Student: A phenylalanine in a target loop sits among several hydrophobic side chains of this nanobody. The target is a bacterial addiction module toxin of the RelE/StbE family.

Target: MVRINWTDQAVYDLKEIADFISKDSVKYARFQVKRLKTRTDILKTNPFSGQNTDFFNDKTIRQLTEGSYIIIYKIINESRIDILTVHHTARNLNKRNLGL

Starting nanobody, numbered sequentially: QVQLQESGGGLVQAGGSLRLSCAASEHIPNLLLAGWFRQAPGKEREFVAAIIVGADTTYYADSVKGRFTISRDNAKRTQYLQMSSLKPEDTAVYYCAALAGMGKITSSTSYSYWGQGTQVTVSS

The predicted pose of the binder on its target:
Amino acid sequence: MVRINWTDQAVYDLKEIADFISKDSVKYARFQVKRLKTRTDILKTNPFSGQNTDFFNDKTIRQLTEGSYIIIYKIINESRIDILTVHHTARNLNKRNLGL
Amino acid sequence: QVQLQESGGGLVQAGGSLRLSCAASEHIPNLLLAGWFRQAPGKEREFVAAIIVGADTTYYADSVKGRFTISRDNAKRTQYLQMSSLKPEDTAVYYCAALAGMGKITSSTSYSYWGQGTQVTVSS
């Protein structure tokens, strides 16, 4: 059984995302946080389903896309995955769309 | 504004040890890597070491493997570089750095946050 561990950085990133959205809609902030958390459930059964990144020369560091967000994770071992960070994609023309 | 501040540099005899510290003034959004680079006079800034924030995964330049150890205390937002078996060629200004988002571990252009640097001088 693979455990999903959210690092302190990833929790902070979710809080930043929720705080930003809550300025307009608390309901949508909760929905978005739930979507991001739920997106990682596939990793419990398919740890390698995320896209590999060549930046690290390390096949255990991978990413999932959910809407405008990227979830970066590391496969620690057969029983543990760490969610390292969650950030907004650079698809917006304005860099002010931070990885809140 | 996030500021990175190095400390612990100085003059040391060859074969000696130093421990560098680098503290962030506040939390860095999307922080993925905490790293160290160095630059000797007349040379380009080069990668030394990096650690994935929140994990024990580390990366080292070949020139320092086995002699340097990077670590991080996430609660203090502080990264460390323990330098042992120092050689005169380790003489450089050492910079701490942080990579937010994604980027190449050894490429200085991938790191968005930098300290001002601390001098390490290794005498023979």
């Amino acid at each position: 059984m693979v455990r999903i561990n959210w690092t302190d950085q990833a929790v902070y990133d979710l809080k930043e995302i929720a705080d930003f959205i809550s300025k307009d809609s608390v309901k949508y902030a909760r929905f978005q946080v739930k979507r991001l958390k739920t997106r990682t459930d596939i990793l419990k059964t398919n740890p390698f389903s995320g896209q590999n990144t060549d930046f690290f020369n390390d096949k255990t560091i991978r990413q999932l896309t959910e809407g405008s967000y990227i979830i970066i994770y590391k496969i620690i071992n057969e029983s543990r995955i760490d969610i390292l960070t969650v950030h907004h994609t650079a698809r917006n023309l304005n860099k002010r769309n931070l990885g809140l | 504004q996030v500021q990175l501040q190095e400390s612990g540099g100085g003059l040391v005899q060859a074969g000696g040890s130093l421990r560098l510290s680098c503290a962030a003034s506040e939390h860095i959004p999307n922080l993925l890597l905490a790293g160290w680079f160095r630059q000797a006079p007349g040379k380009e800034r080069e990668f030394v070491a990096a650690i994935i924030v929140g994990a024990d995964t580390t990366y080292y330049a070949d020139s320092v493997k086995g002699r340097f150890t990077i670590s991080r205390d996430n609660a203090k937002r502080t990264q460390y570089l323990q330098m042992s078996s120092l050689k005169p060629e380790d003489t450089a200004v050492y910079y701490c750095a942080a990579l937010a988002g994604m980027g190449k571990i050894t490429s200085s252009t991938s790191y968005s946050y930098w300290g001002q640097g601390t001098q390490v001088t290794v005498s023979s």

Tutor: That is the target's F56. Every structure and effect on binding here is computed, not measured.

Student: What about the nanobody swap L to A at position 32? This CDR1 leucine nestles against the target's F56, I72 and L84.

Tutor: It is predicted to be severely damaging, and no reliable complex emerges. Alanine is probably too short to fill that hydrophobic patch.

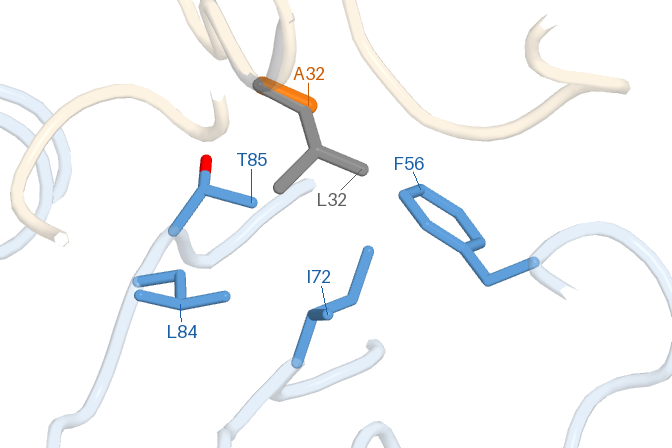
L to A at position 32, overlaid on the earlier pose near F56, I72, L84 and T85, with the old side chain gray, the new orange and target residues blue. The close-ups each come from a single predicted structure, whose polar contacts are dashed; a bond that most other predictions lack is treated as absent in the text.

Student: And L to H at position 33, which also touches the target's F56?

Tutor: That ranks far lower, with no dependable pose. A polar ring may be a poor substitute for leucine against phenylalanine.

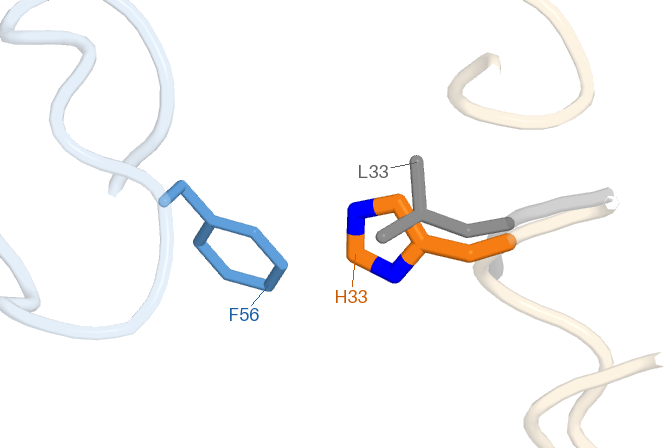
L to H at position 33, beside the target's F56.

Student: In CDR3, K104 lies against the target's F55. What does K to R at position 104 do?

Tutor: It is predicted to destabilize the complex greatly, leaving the placement uncertain. The charge is unchanged, so arginine's broader tip may be the problem.

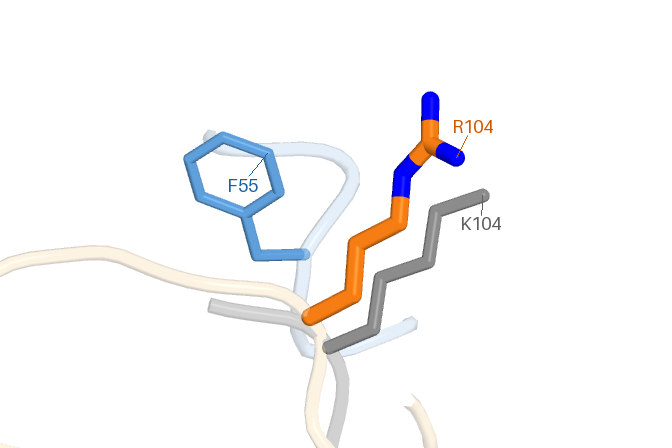
K to R at position 104, beside the target's F55.

Student: How about L to P at position 31, a CDR1 residue that only grazes the target's Q9 and T85?

Tutor: It comes out far behind in the prediction, without a credible pose. Such light contacts explain little, but proline could distort the loop carrying L32.

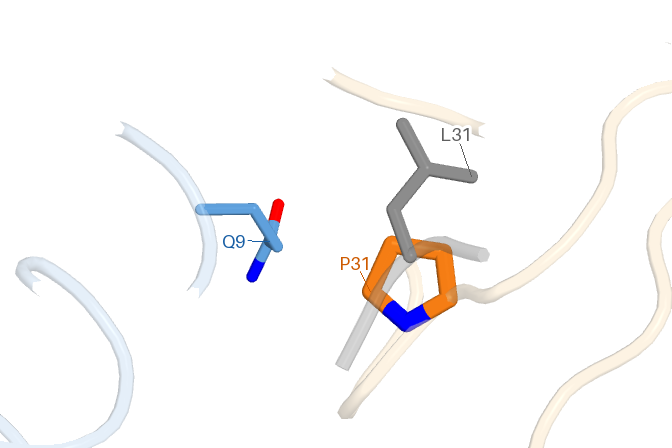
L to P at position 31, near the target's Q9.

Student: Y59 in CDR2 leans on the target's F56 and hydrogen-bonds to D58. What about Y to V at position 59?

Tutor: The variant ranks much lower and cannot be placed with confidence. Valine lacks both ring and hydroxyl, and either loss could matter.

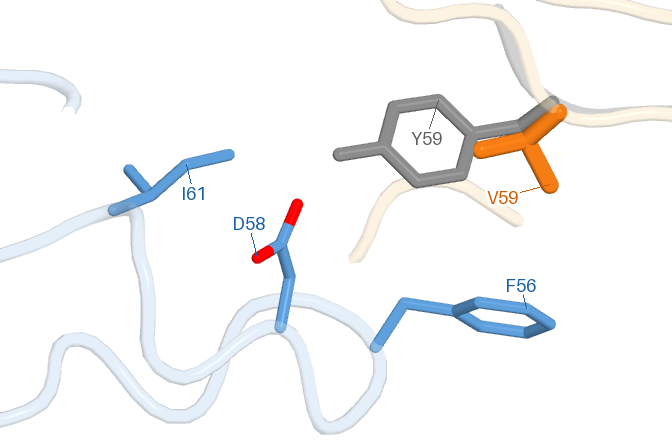
Y to V at position 59, with the target's F56, D58 and I61.

Student: And I to V at position 105, where CDR3 meets the target's F56?

Tutor: That is predicted to be tolerated. Valine still reaches F56, so the extra carbon seems dispensable. The parent sequence stays unchanged.

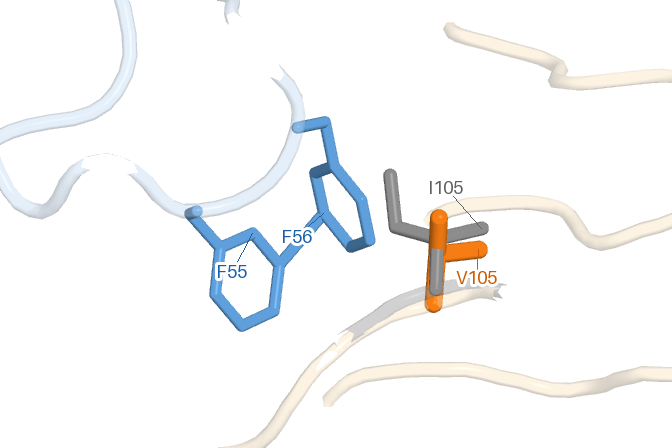
I to V at position 105, with the target's F55 and F56.

Student: What of Y to F at position 59, where the tyrosine touches the target's F56 and D58?

Tutor: It is predicted to be very damaging, with no trustworthy pose. Only the hydroxyl is gone, suggesting that the bond to D58 matters in this parent sequence.

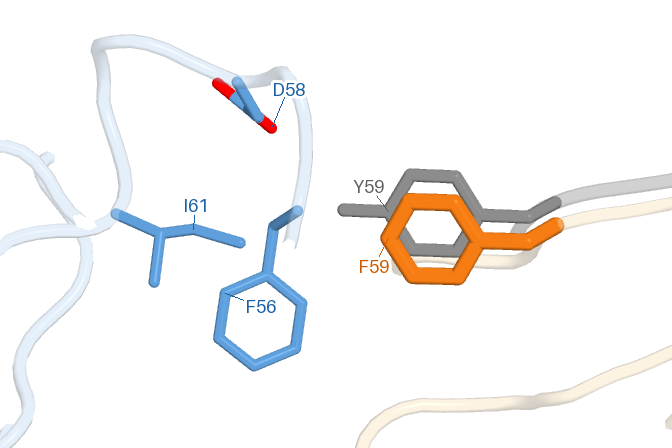
Y to F at position 59, with the target's F56, D58 and I61.

Student: I52 in CDR2 rests on the target's strand residues I61 and L84. How does I to L at position 52 fare?

Tutor: It comes out ahead in the prediction and becomes the parent sequence. Leucine keeps both contacts and adds F56, perhaps because branching farther from the backbone fits the patch better.

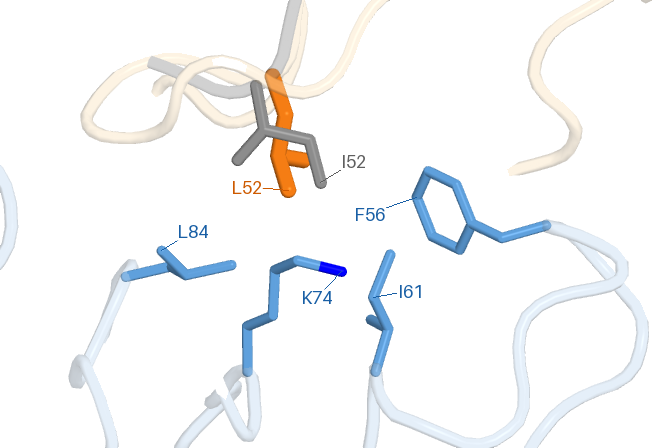
I to L at position 52, among the target's F56, I61, K74 and L84.

Student: Y59 now only brushes the target's F56, D58 and I61. What about Y to D at position 59?

Tutor: That ranks lower. Aspartate touches F56, but the pose shifts: the nanobody's L32 and M102 leave F56, L32 meets F55, and T57 reaches F56. A negative charge near the target's D58 may be unwelcome.

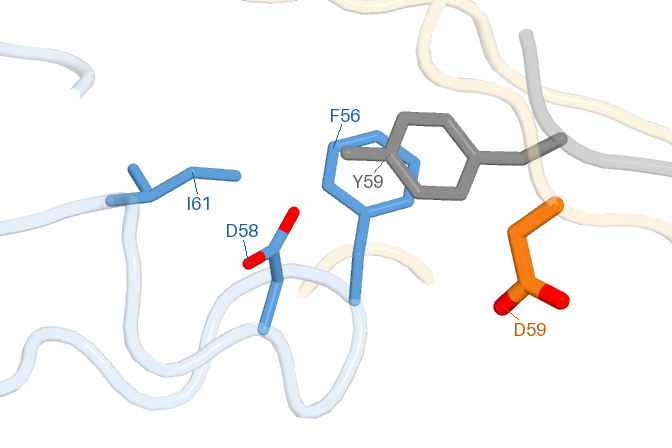
Y to D at position 59, with the target's F56, D58 and I61.

Student: And A to D at position 55, where CDR2 just skims the target's K74?

Tutor: It is predicted to destabilize the complex badly, and no convincing pose remains. The contacts don't explain this, though the target's nearby D82 might repel aspartate.

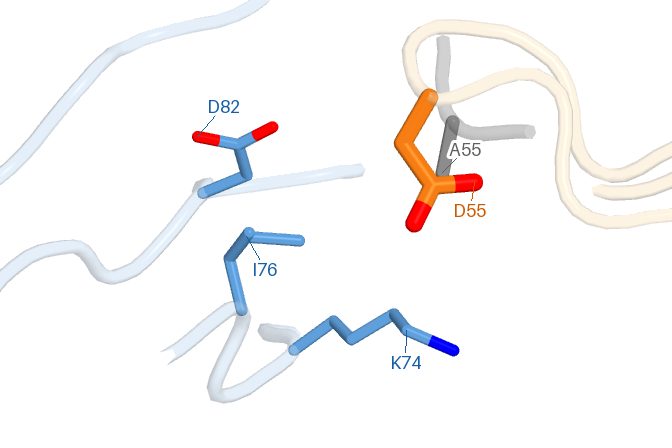
A to D at position 55, near the target's K74, I76 and D82.

Student: What about L to T at position 32, against the target's F56, I72 and L84?

Tutor: The variant ranks far lower. Threonine touches T85 instead, and the pose shifts. The nanobody's T57 meets K74 and Y59 bonds to D58, but N30 loses its backbone bond to D13. As with alanine, a small side chain apparently cannot span the patch.

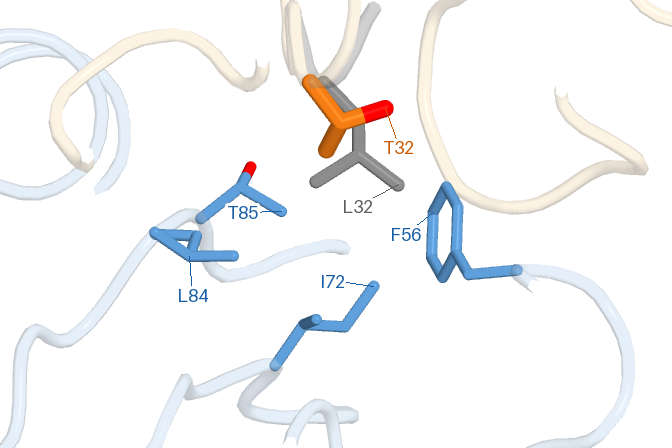
L to T at position 32, with the target's F56, I72, L84 and T85.

Student: L31 now sits against the target's Q9. What does L to I at position 31 do?

Tutor: It comes out behind in the prediction. Isoleucine keeps Q9 and the nanobody's N30 gains a hydrogen bond to D13, but I28 loses its backbone bond to Q9 and M102 leaves F56. Branching near the backbone may strain the loop.

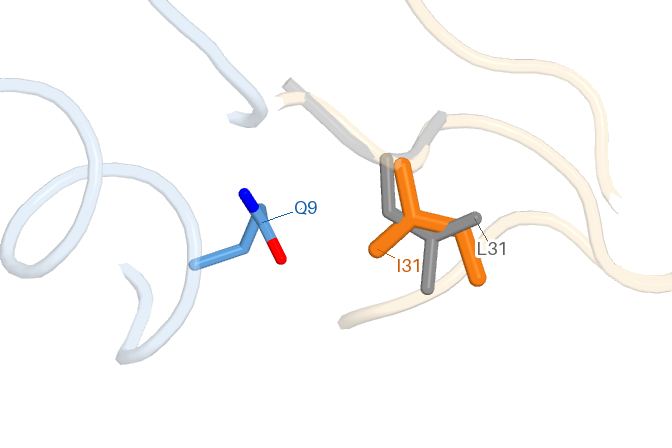
L to I at position 31, beside the target's Q9.

Student: And I to Y at position 105, next to the target's F56?

Tutor: That is predicted to be advantageous and is carried forward. Tyrosine keeps the F56 contact, although the nanobody's M102 loses the target's T53. Pairing aromatic rings plausibly helps.

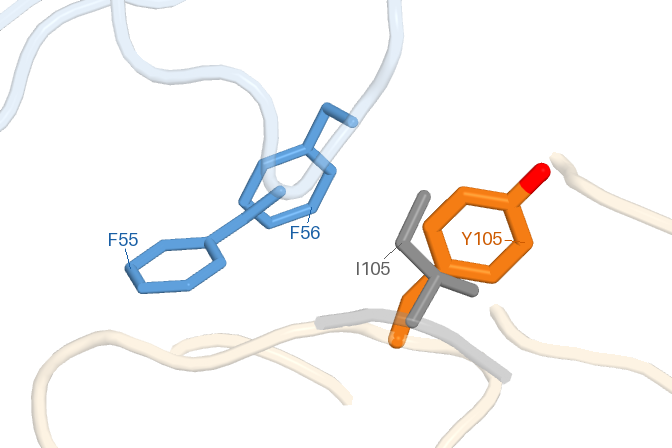
I to Y at position 105, with the target's F55 and F56.

Student: Here L31 lightly touches the target's Q9, L84 and T85. How about L to Y at position 31?

Tutor: It ranks about level, so the parent sequence keeps leucine. Tyrosine lies against Q9, while the nanobody's H27 loses its Q9 bond and L52 leaves F56. Bulk seems more acceptable here than backbone restriction.

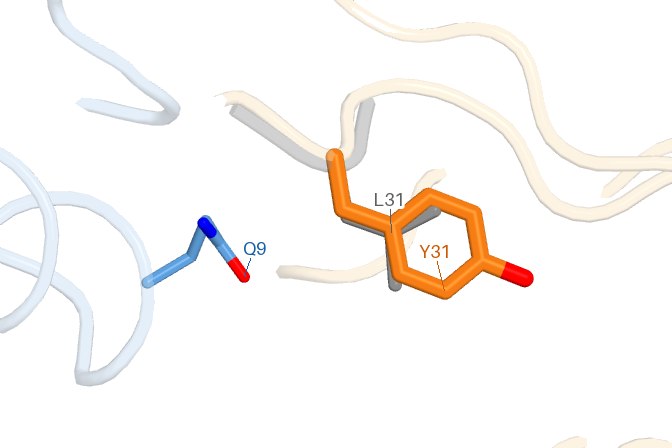
L to Y at position 31, beside the target's Q9.

Student: N30 in CDR1 hydrogen-bonds to the target's D13 through backbone and side chain, bonds to V86's backbone and touches H87. What about N to P at position 30?

Tutor: It is predicted to be highly damaging, with no reliable placement. Proline has no backbone NH to donate, which probably breaks the link to D13.

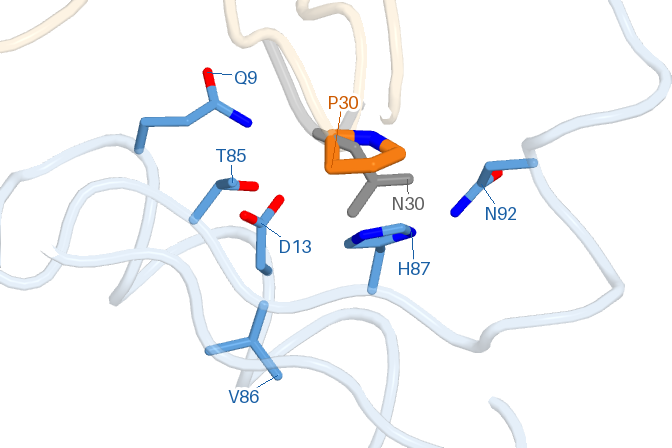
N to P at position 30, near the target's Q9, D13, T85, V86 and H87.

Student: And N to G at position 30, starting from those same contacts?

Tutor: This swap is predicted to stabilize the complex, and it is kept. Glycine's backbone bonds to the target's D13 and T85. The nanobody's L32 also gains T85, though H27 loses its Q9 bond. Dropping the side chain may let the loop settle closer.

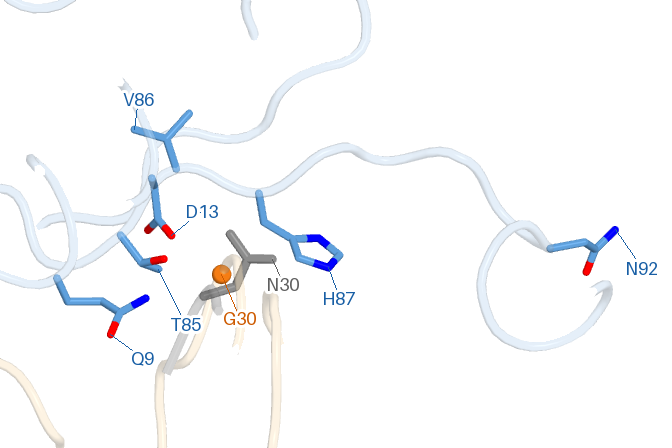
N to G at position 30, near the target's Q9, D13, T85, V86 and H87.

Student: Which design is best overall?

Tutor: The one combining I to L at position 52, I to Y at position 105 and N to G at position 30. It ranks far higher than the start, with a confidently predicted interface.

Final nanobody: QVQLQESGGGLVQAGGSLRLSCAASEHIPGLLLAGWFRQAPGKEREFVAAILVGADTTYYADSVKGRFTISRDNAKRTQYLQMSSLKPEDTAVYYCAALAGMGKYTSSTSYSYWGQGTQVTVSS

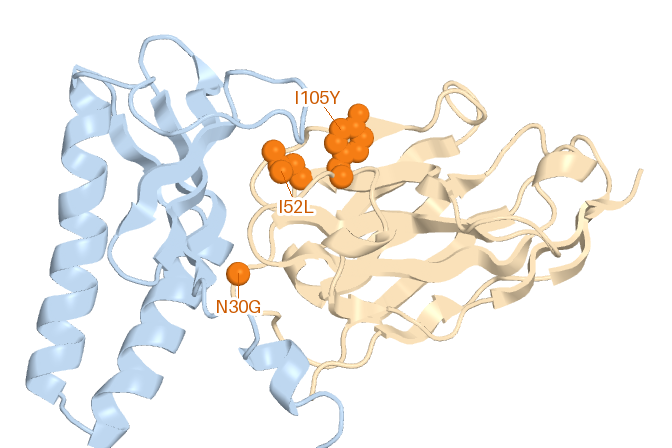
The final complex, with the target pale blue, the nanobody pale orange and side chains that differ from the start as orange spheres.

Student: So what does this target want from a binder?

Tutor: The predictions favor hydrophobic cover for its F55, F56, I61, I72 and L84. On the nanobody, that means leucines at 32, 33 and 52, tyrosine at 59 and preferably at 105, and lysine at 104. M102 contacts this patch too, but no swap tests it. In CDR1, they favor backbone hydrogen bonds from I28 to the target's Q9 and from a glycine at 30 to its D13 and T85.

They disfavor small residues at 32, histidine at 33, arginine at 104, proline at 30 or 31, isoleucine at 31, aspartate at 55, and valine, phenylalanine or aspartate at 59.